# Fitting a nanobody to a Mycetocola NTF2 family protein

The surface this nanobody covers combines loops, parts of helices and several strands, with acidic side chains lying among aromatic and aliphatic ones. It belongs to a nuclear transport factor 2 family protein from Mycetocola.

Target sequence: MTSPHHSPIIDRFFDLMEGDKKWLVAEVFSPDAVVTDDGQSHHGTAAIIDWLGGDASEYEVTSTWISSRELGAATAVTQLLEGNFPGGRVQLVYTFEVGAAGLIDALSIVAE

Starting nanobody: EVQLVESGGGLVQAGGSLRLSCVASGITDKLNNFAWYRQPPGNERDWVATILSVGSAYADSVKGRFTVSRDNAKNTLYLQMNSLEPEDTATYYCWDFKRGIWGQGTLVTVSS

Predicted starting complex, target first:
């Protein structure tokens, strides 16, 4: 049994990030969802597709799941990114708000 | 031909703010492989921040004070520098780490 404390939609988000099927954003995010990444907001399905789809990583990066944590109605997931980019490593905290329909309504990504 | 041109440097009082720009001409893809470095007078070039496809990374000395961002429509990277200290005095460079190309730099002087 693989029933973690967080919503399964969060696992689908990370699968979407690793895959090449960025057009599936509507199956993960609500139609008016907001992603805030590095201080920039992307509102709605079209903007989120653009945020995900055009910029395949051009440097080698590995991601390691560090932890997840419930914060009231939100879920915060920490991943460690390591690679041969300047700085070499960063922890990113993904904070998900999942709506009543089971889709992501908001996602905030910040470096720790 | 690819060129990086920094601008926005100048003289600022301690506690002040500046926003640096790096215009990346000759690049048609999104700005996902770039970093900011700085070289204090008489010292080595130090890493400041890296912008990734998702998230960004910062040197400990600038976390919470500096923010990187991009405007892909203008082919421009930004470094927002707040709460500046005299130790932030340096020539600031953007670096395309995919192509190995440096800009010419913009001088920031922070007076006490």

Every complex here is a computer model, and every binding outcome a prediction rather than a measurement. Numbering runs sequentially along each chain, without an antibody scheme. Mutations are always in the binder, and each design is compared with the best so far, the incumbent.

## 1. A35H+L52V

Is A35H+L52V predicted to outperform the starting nanobody? No, it falls far short, and yields no reliable pose. Originally, binder A35 rests against target P86, and binder L52 against target Y59 and F85. Histidine may crowd the proline, or valine may fall short of the rings; we cannot separate the two.

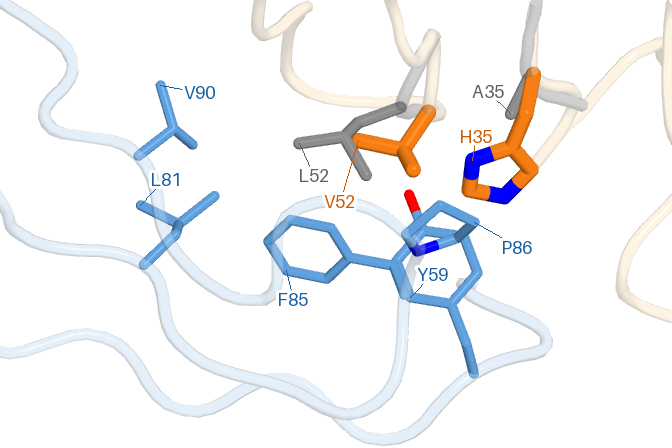
A35H+L52V laid onto the earlier pose near target Y59, F85 and P86, with old side chains gray, new ones orange and target residues blue. In every panel, a dashed line is a polar contact in that particular model; the description keeps to bonds found in a majority of the models.

## 2. K30Y+G55Y

What is the expected effect of K30Y+G55Y? Weaker binding. In CDR1, tyrosine gives up the lysine's salt bridge to target D50 and its hydrogen bonds. In CDR2, the other tyrosine reaches target M17, L81, L92 and Y94, but the glycine's backbone hydrogen bond to target D37 disappears. New contacts evidently need not repay lost ones.

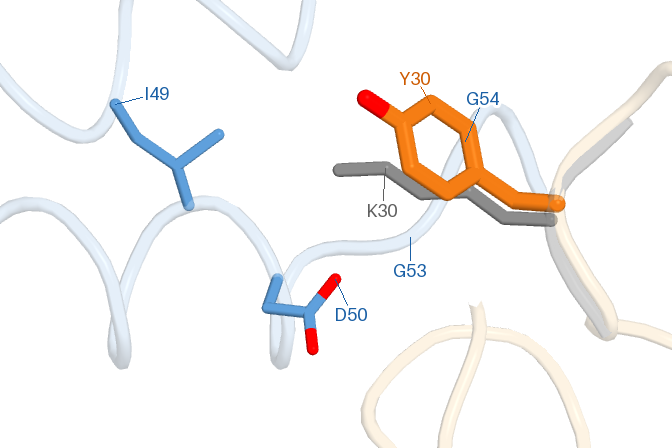
K30Y near target D50, G53 and G54, with the old binder laid onto the new pose.

## 3. T50E

In which direction does T50E push predicted binding? Sharply downward, with no dependable pose. Binder T50, in CDR2, lies against target F85 and P86 and hydrogen-bonds to the P86 backbone. A longer, charged side chain probably fits this largely nonpolar spot poorly.

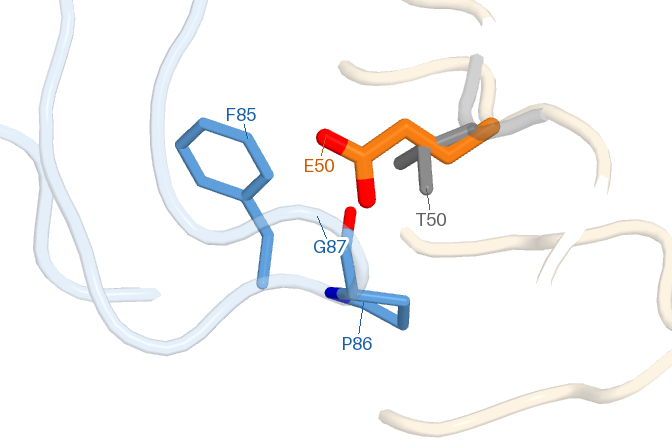
T50E laid onto the earlier pose beside target F85, P86 and G87.

## 4. S53K+K98R

Should we expect S53K+K98R to beat the incumbent? No, they are on par. Binder K53 keeps the backbone bond to target Y59 and adds contact with target L52, but approaches the like charge of target K22, perhaps cancelling any gain. Binder R98 touches target E58, as lysine did.

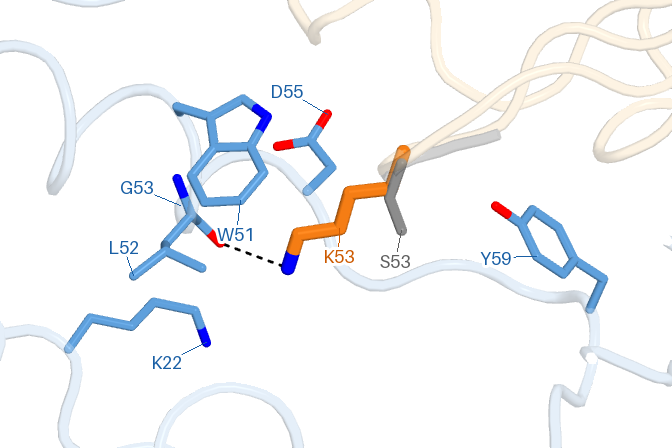
S53K near target K22, L52 and Y59.

## 5. K30E

What should K30E do to modelled binding? Essentially nothing. Glutamate loses the salt bridge to target D50 and the hydrogen bonds, and simply touches target G53. That bridge appears dispensable, which shifts suspicion in design 2 toward G55Y.

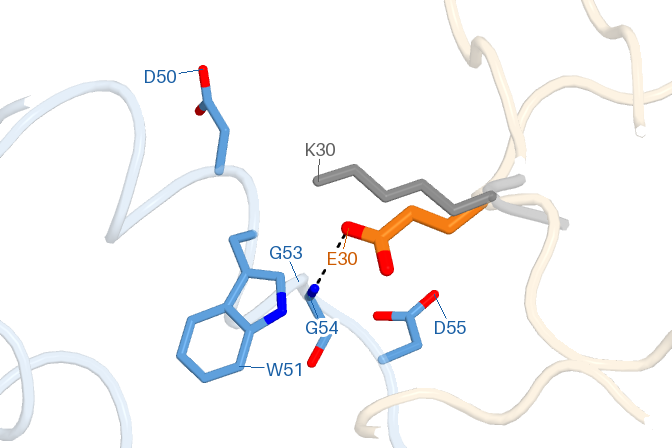
K30E near target D50, G53 and D55.

## 6. V54L

Which way does V54L move predicted binding? Downward. At this CDR2 position, both side chains meet target M17, W51 and I109, so the contacts do not explain the loss. Perhaps the compact valine suits the hollow better.

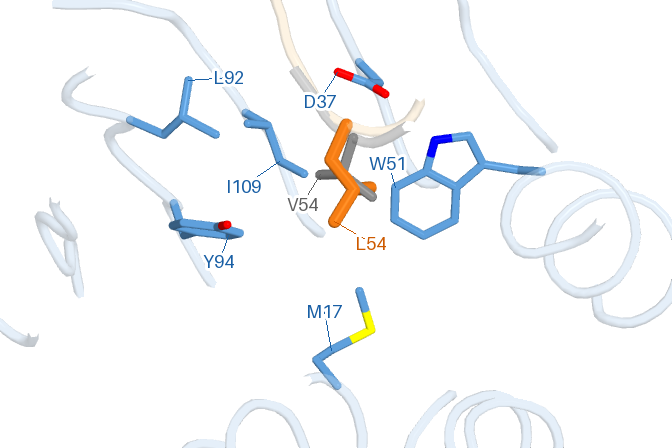
V54L among target M17, W51 and I109.

## 7. V54L+G55V

Does V54L+G55V outperform the incumbent in the models? No, it does far worse, and no pose is convincing. Since V54L alone costs less, G55V seems to add damage. Valine may lack the room or backbone freedom to keep the glycine's bond to target D37.

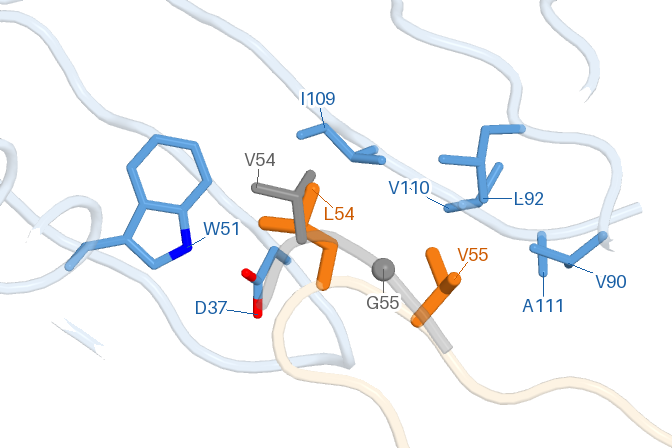
V54L+G55V near target D37, W51 and I109.

## 8. D29S+N32Q

What effect do we expect from D29S+N32Q? None to speak of. Neither residue at binder position 29 holds a steady contact, while position 32 goes from brushing target D55 and Y59 to brushing E58. These CDR1 side chains seem peripheral here.

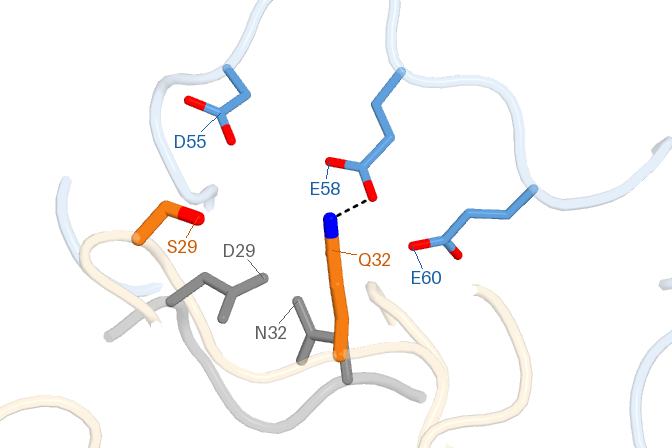
D29S+N32Q near target D55, E58 and E60.

## 9. F97N

Where does F97N send predicted binding? Upward, making this the new incumbent. The CDR3 phenylalanine touches target Y59, F85 and P86; asparagine touches only Y59. Fewer contacts hardly explain a gain, though the smaller residue may let its neighbours settle better.

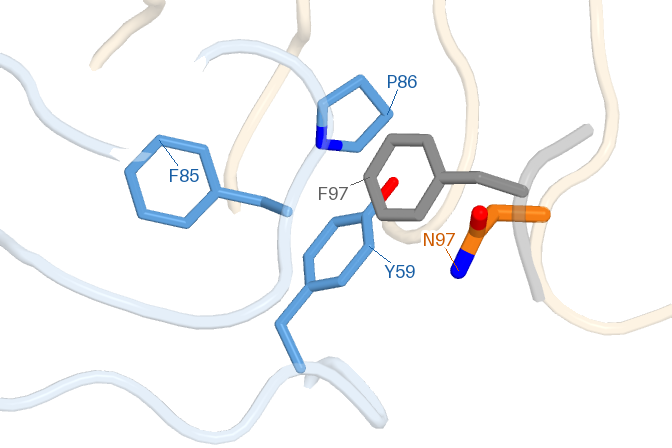
F97N beside target Y59, F85 and P86.

## 10. T50V+A57Y

Is T50V+A57Y predicted to improve on the F97N design? No, it is far worse, with no trustworthy pose. Valine resembles threonine in shape but lacks a hydroxyl to offer the backbone of target P86. Tyrosine adds bulk where binder A57 meets target V90. Either could be responsible.

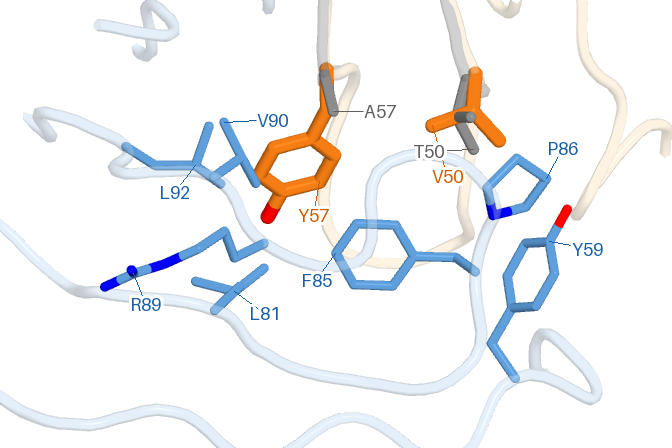
T50V+A57Y laid onto the earlier pose near target F85, P86 and V90.

## 11. N33K

What is N33K expected to do? Diminish binding. Binder N33, in CDR1, hydrogen-bonds to the backbone of target E58. Lysine keeps the backbone link to target Y59 but merely touches E58, forming no salt bridge, and binder K30 loses its bond to the target D50 backbone. Nearby opposite charges guarantee nothing.

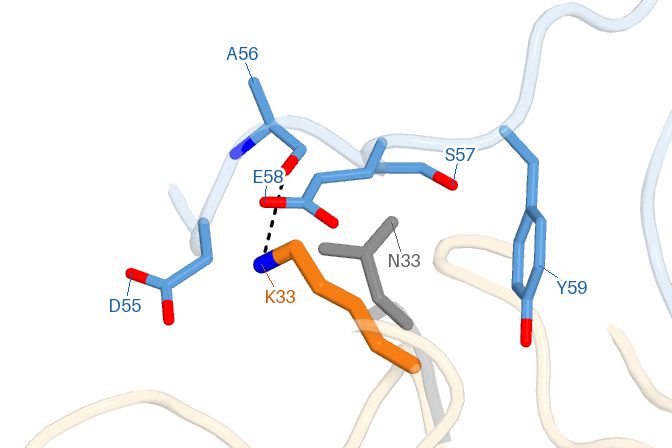
N33K beside target E58 and Y59.

## 12. N33F+G100K

In which direction does N33F+G100K push modelled binding? Neither; it stays about level. Phenylalanine trades the asparagine's hydrogen bonds for contact with target Y59, V61 and F85, plausibly a compensation that lysine does not offer. Binder position 100 has no lasting contact before or after.

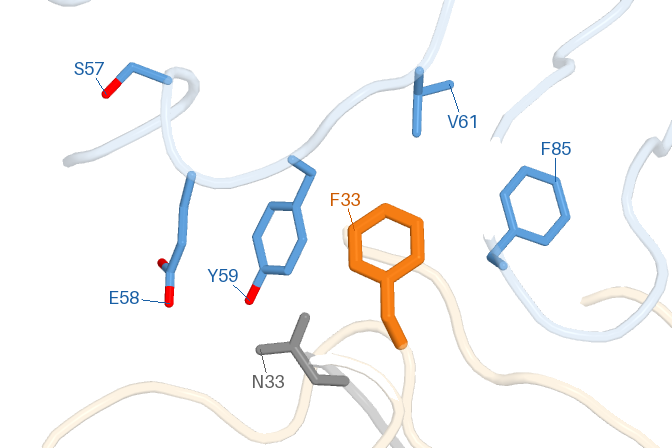
N33F near target Y59, V61 and F85.

## 13. G55E

Do the predictions put G55E ahead of the incumbent? No, far behind, without a reliable pose. Glutamate replaces the glycine whose backbone bonds to target D37. Charge repulsion may contribute, but designs with neutral tyrosine and valine here also suffer, suggesting a need for glycine itself.

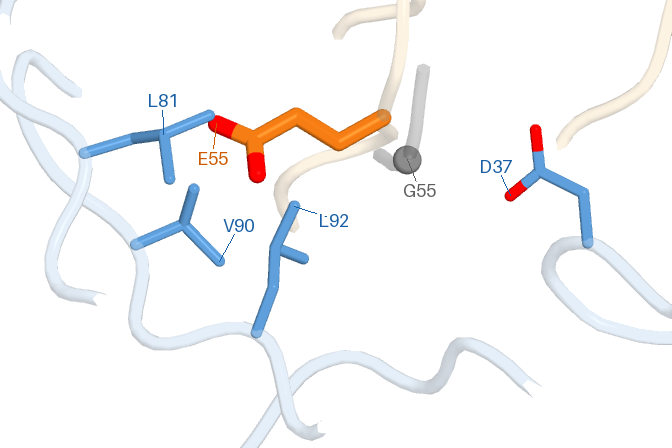
G55E laid onto the earlier pose near target D37, V90 and L92.

## 14. T28K+S53L

How should T28K+S53L affect predicted binding? It improves, and the incumbent gains both mutations. Binder position 53 exchanges a hydrogen bond to the target S57 backbone for contact with target K22, without the like charge of design 4. Binder position 28 stays out of steady contact, so leucine is the likelier contributor, though it is not tested alone.

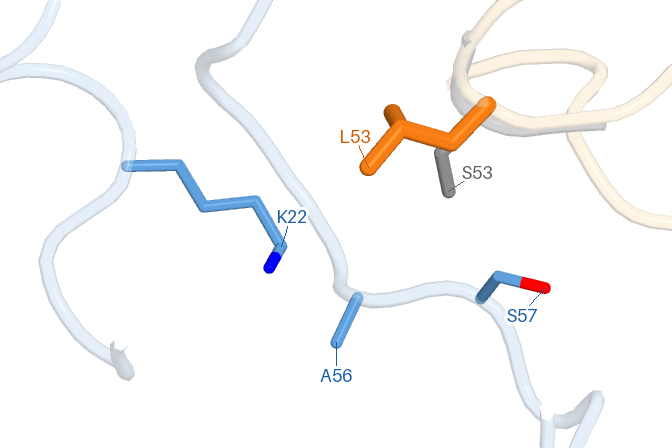
S53L near target K22, A56 and S57.

## 15. D29E+Y58H

Which way does D29E+Y58H shift expected binding? Upward, and both mutations carry forward. Binder E29 still touches target D55, but without the aspartate's close approach of like charges. Binder H58 gives up the tyrosine's contact with target A111, while binder L53 gains target L52 and binder N97 gains target P86. Eased repulsion is plausible, but neither mutation is isolated.

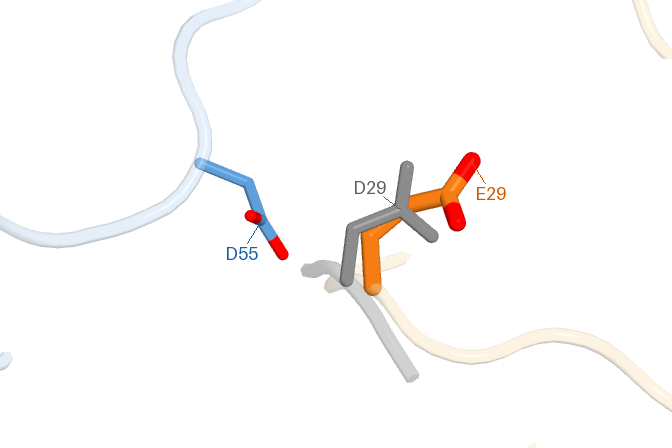
D29E beside target D55.

## 16. L52G

Is L52G predicted to surpass this incumbent? No, it does far worse and finds no convincing pose. Glycine removes the side chain that lies against target Y59 and F85. Together with design 1, this suggests that those rings need leucine's nonpolar reach.

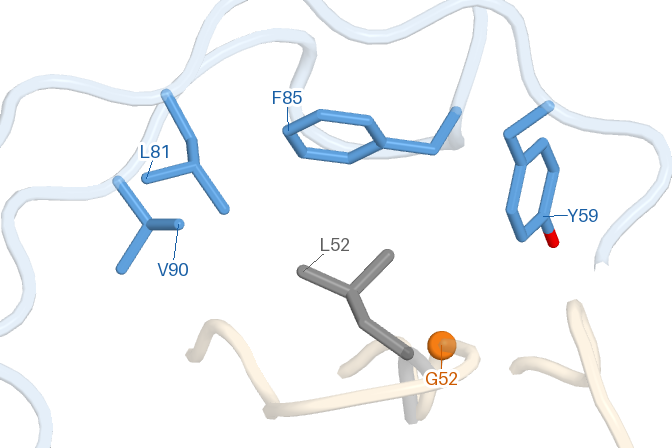
L52G laid onto the earlier pose near target Y59 and F85.

## 17. T50N+L53V

What do we expect of T50N+L53V? Much weaker binding. Binder N50 still touches target P86 but loses the hydrogen bond there and the contacts with Y59 and F85. Binder V53 leaves target K22 and L52 for S57. Both changes shed nonpolar contact, and either may matter.

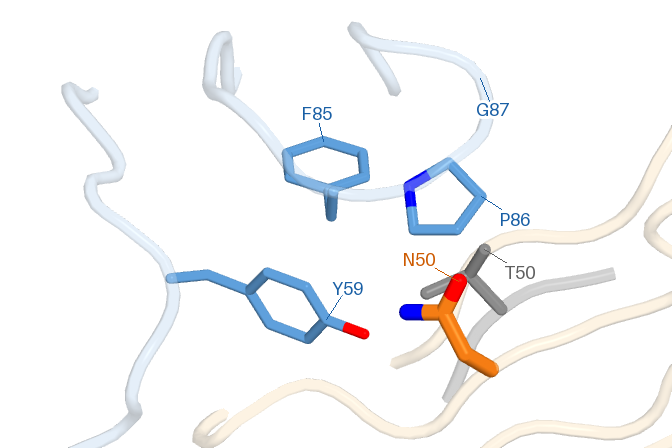
T50N beside target Y59, F85 and P86.

## 18. E29I+F34L

Where does E29I+F34L take predicted binding? Steeply downward. Binder I29 loses target D55, and binder L34 loses the phenylalanine's faint contact with target Y59. Binder K30 and N33 also drop hydrogen bonds to target D50 and E58. Such small direct losses hint that CDR1 changes shape.

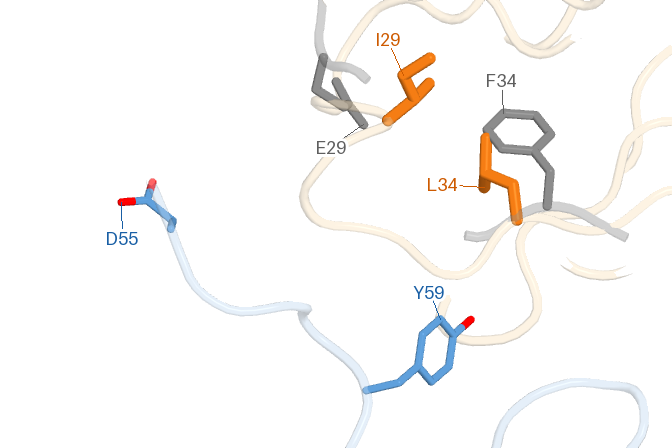
E29I+F34L near target D55 and Y59.

## What this target wants

The best design comes from step 15 and carries T28K+D29E+S53L+Y58H+F97N. It is predicted to bind far better than the start, with a confidently modelled interface.

Final nanobody: EVQLVESGGGLVQAGGSLRLSCVASGIKEKLNNFAWYRQPPGNERDWVATILLVGSAHADSVKGRFTVSRDNAKNTLYLQMNSLEPEDTATYYCWDNKRGIWGQGTLVTVSS

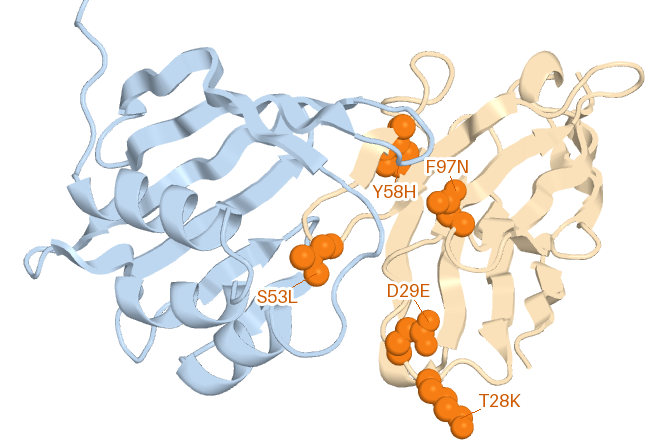
The final complex, target pale blue and binder pale orange, with side chains that differ from the start as orange spheres.

The predictions favor a close fit around target Y59, F85 and P86. Binder T50 supplies a small side chain with a hydrogen bond, and binder L52 supplies nonpolar reach, while binder A35, Y37 and W47 surround the proline. At binder position 97, asparagine is preferred to phenylalanine.

Further along CDR2, they favor valine at 54 against target W51 and I109, and glycine at 55 beside target D37. Leucine at binder 53 and glutamate at binder 29 belong to improved designs, though each arrives with a partner. Binder position 33 seems to accept either hydrogen-bonding asparagine or an aromatic ring, and the charge at binder 30 appears negotiable.

In the binder, the models argue against replacing T50 or G55, shrinking L52, lengthening V54 or placing lysine at 33. Preserving the fit of this core appears to matter more than adding contacts or charges.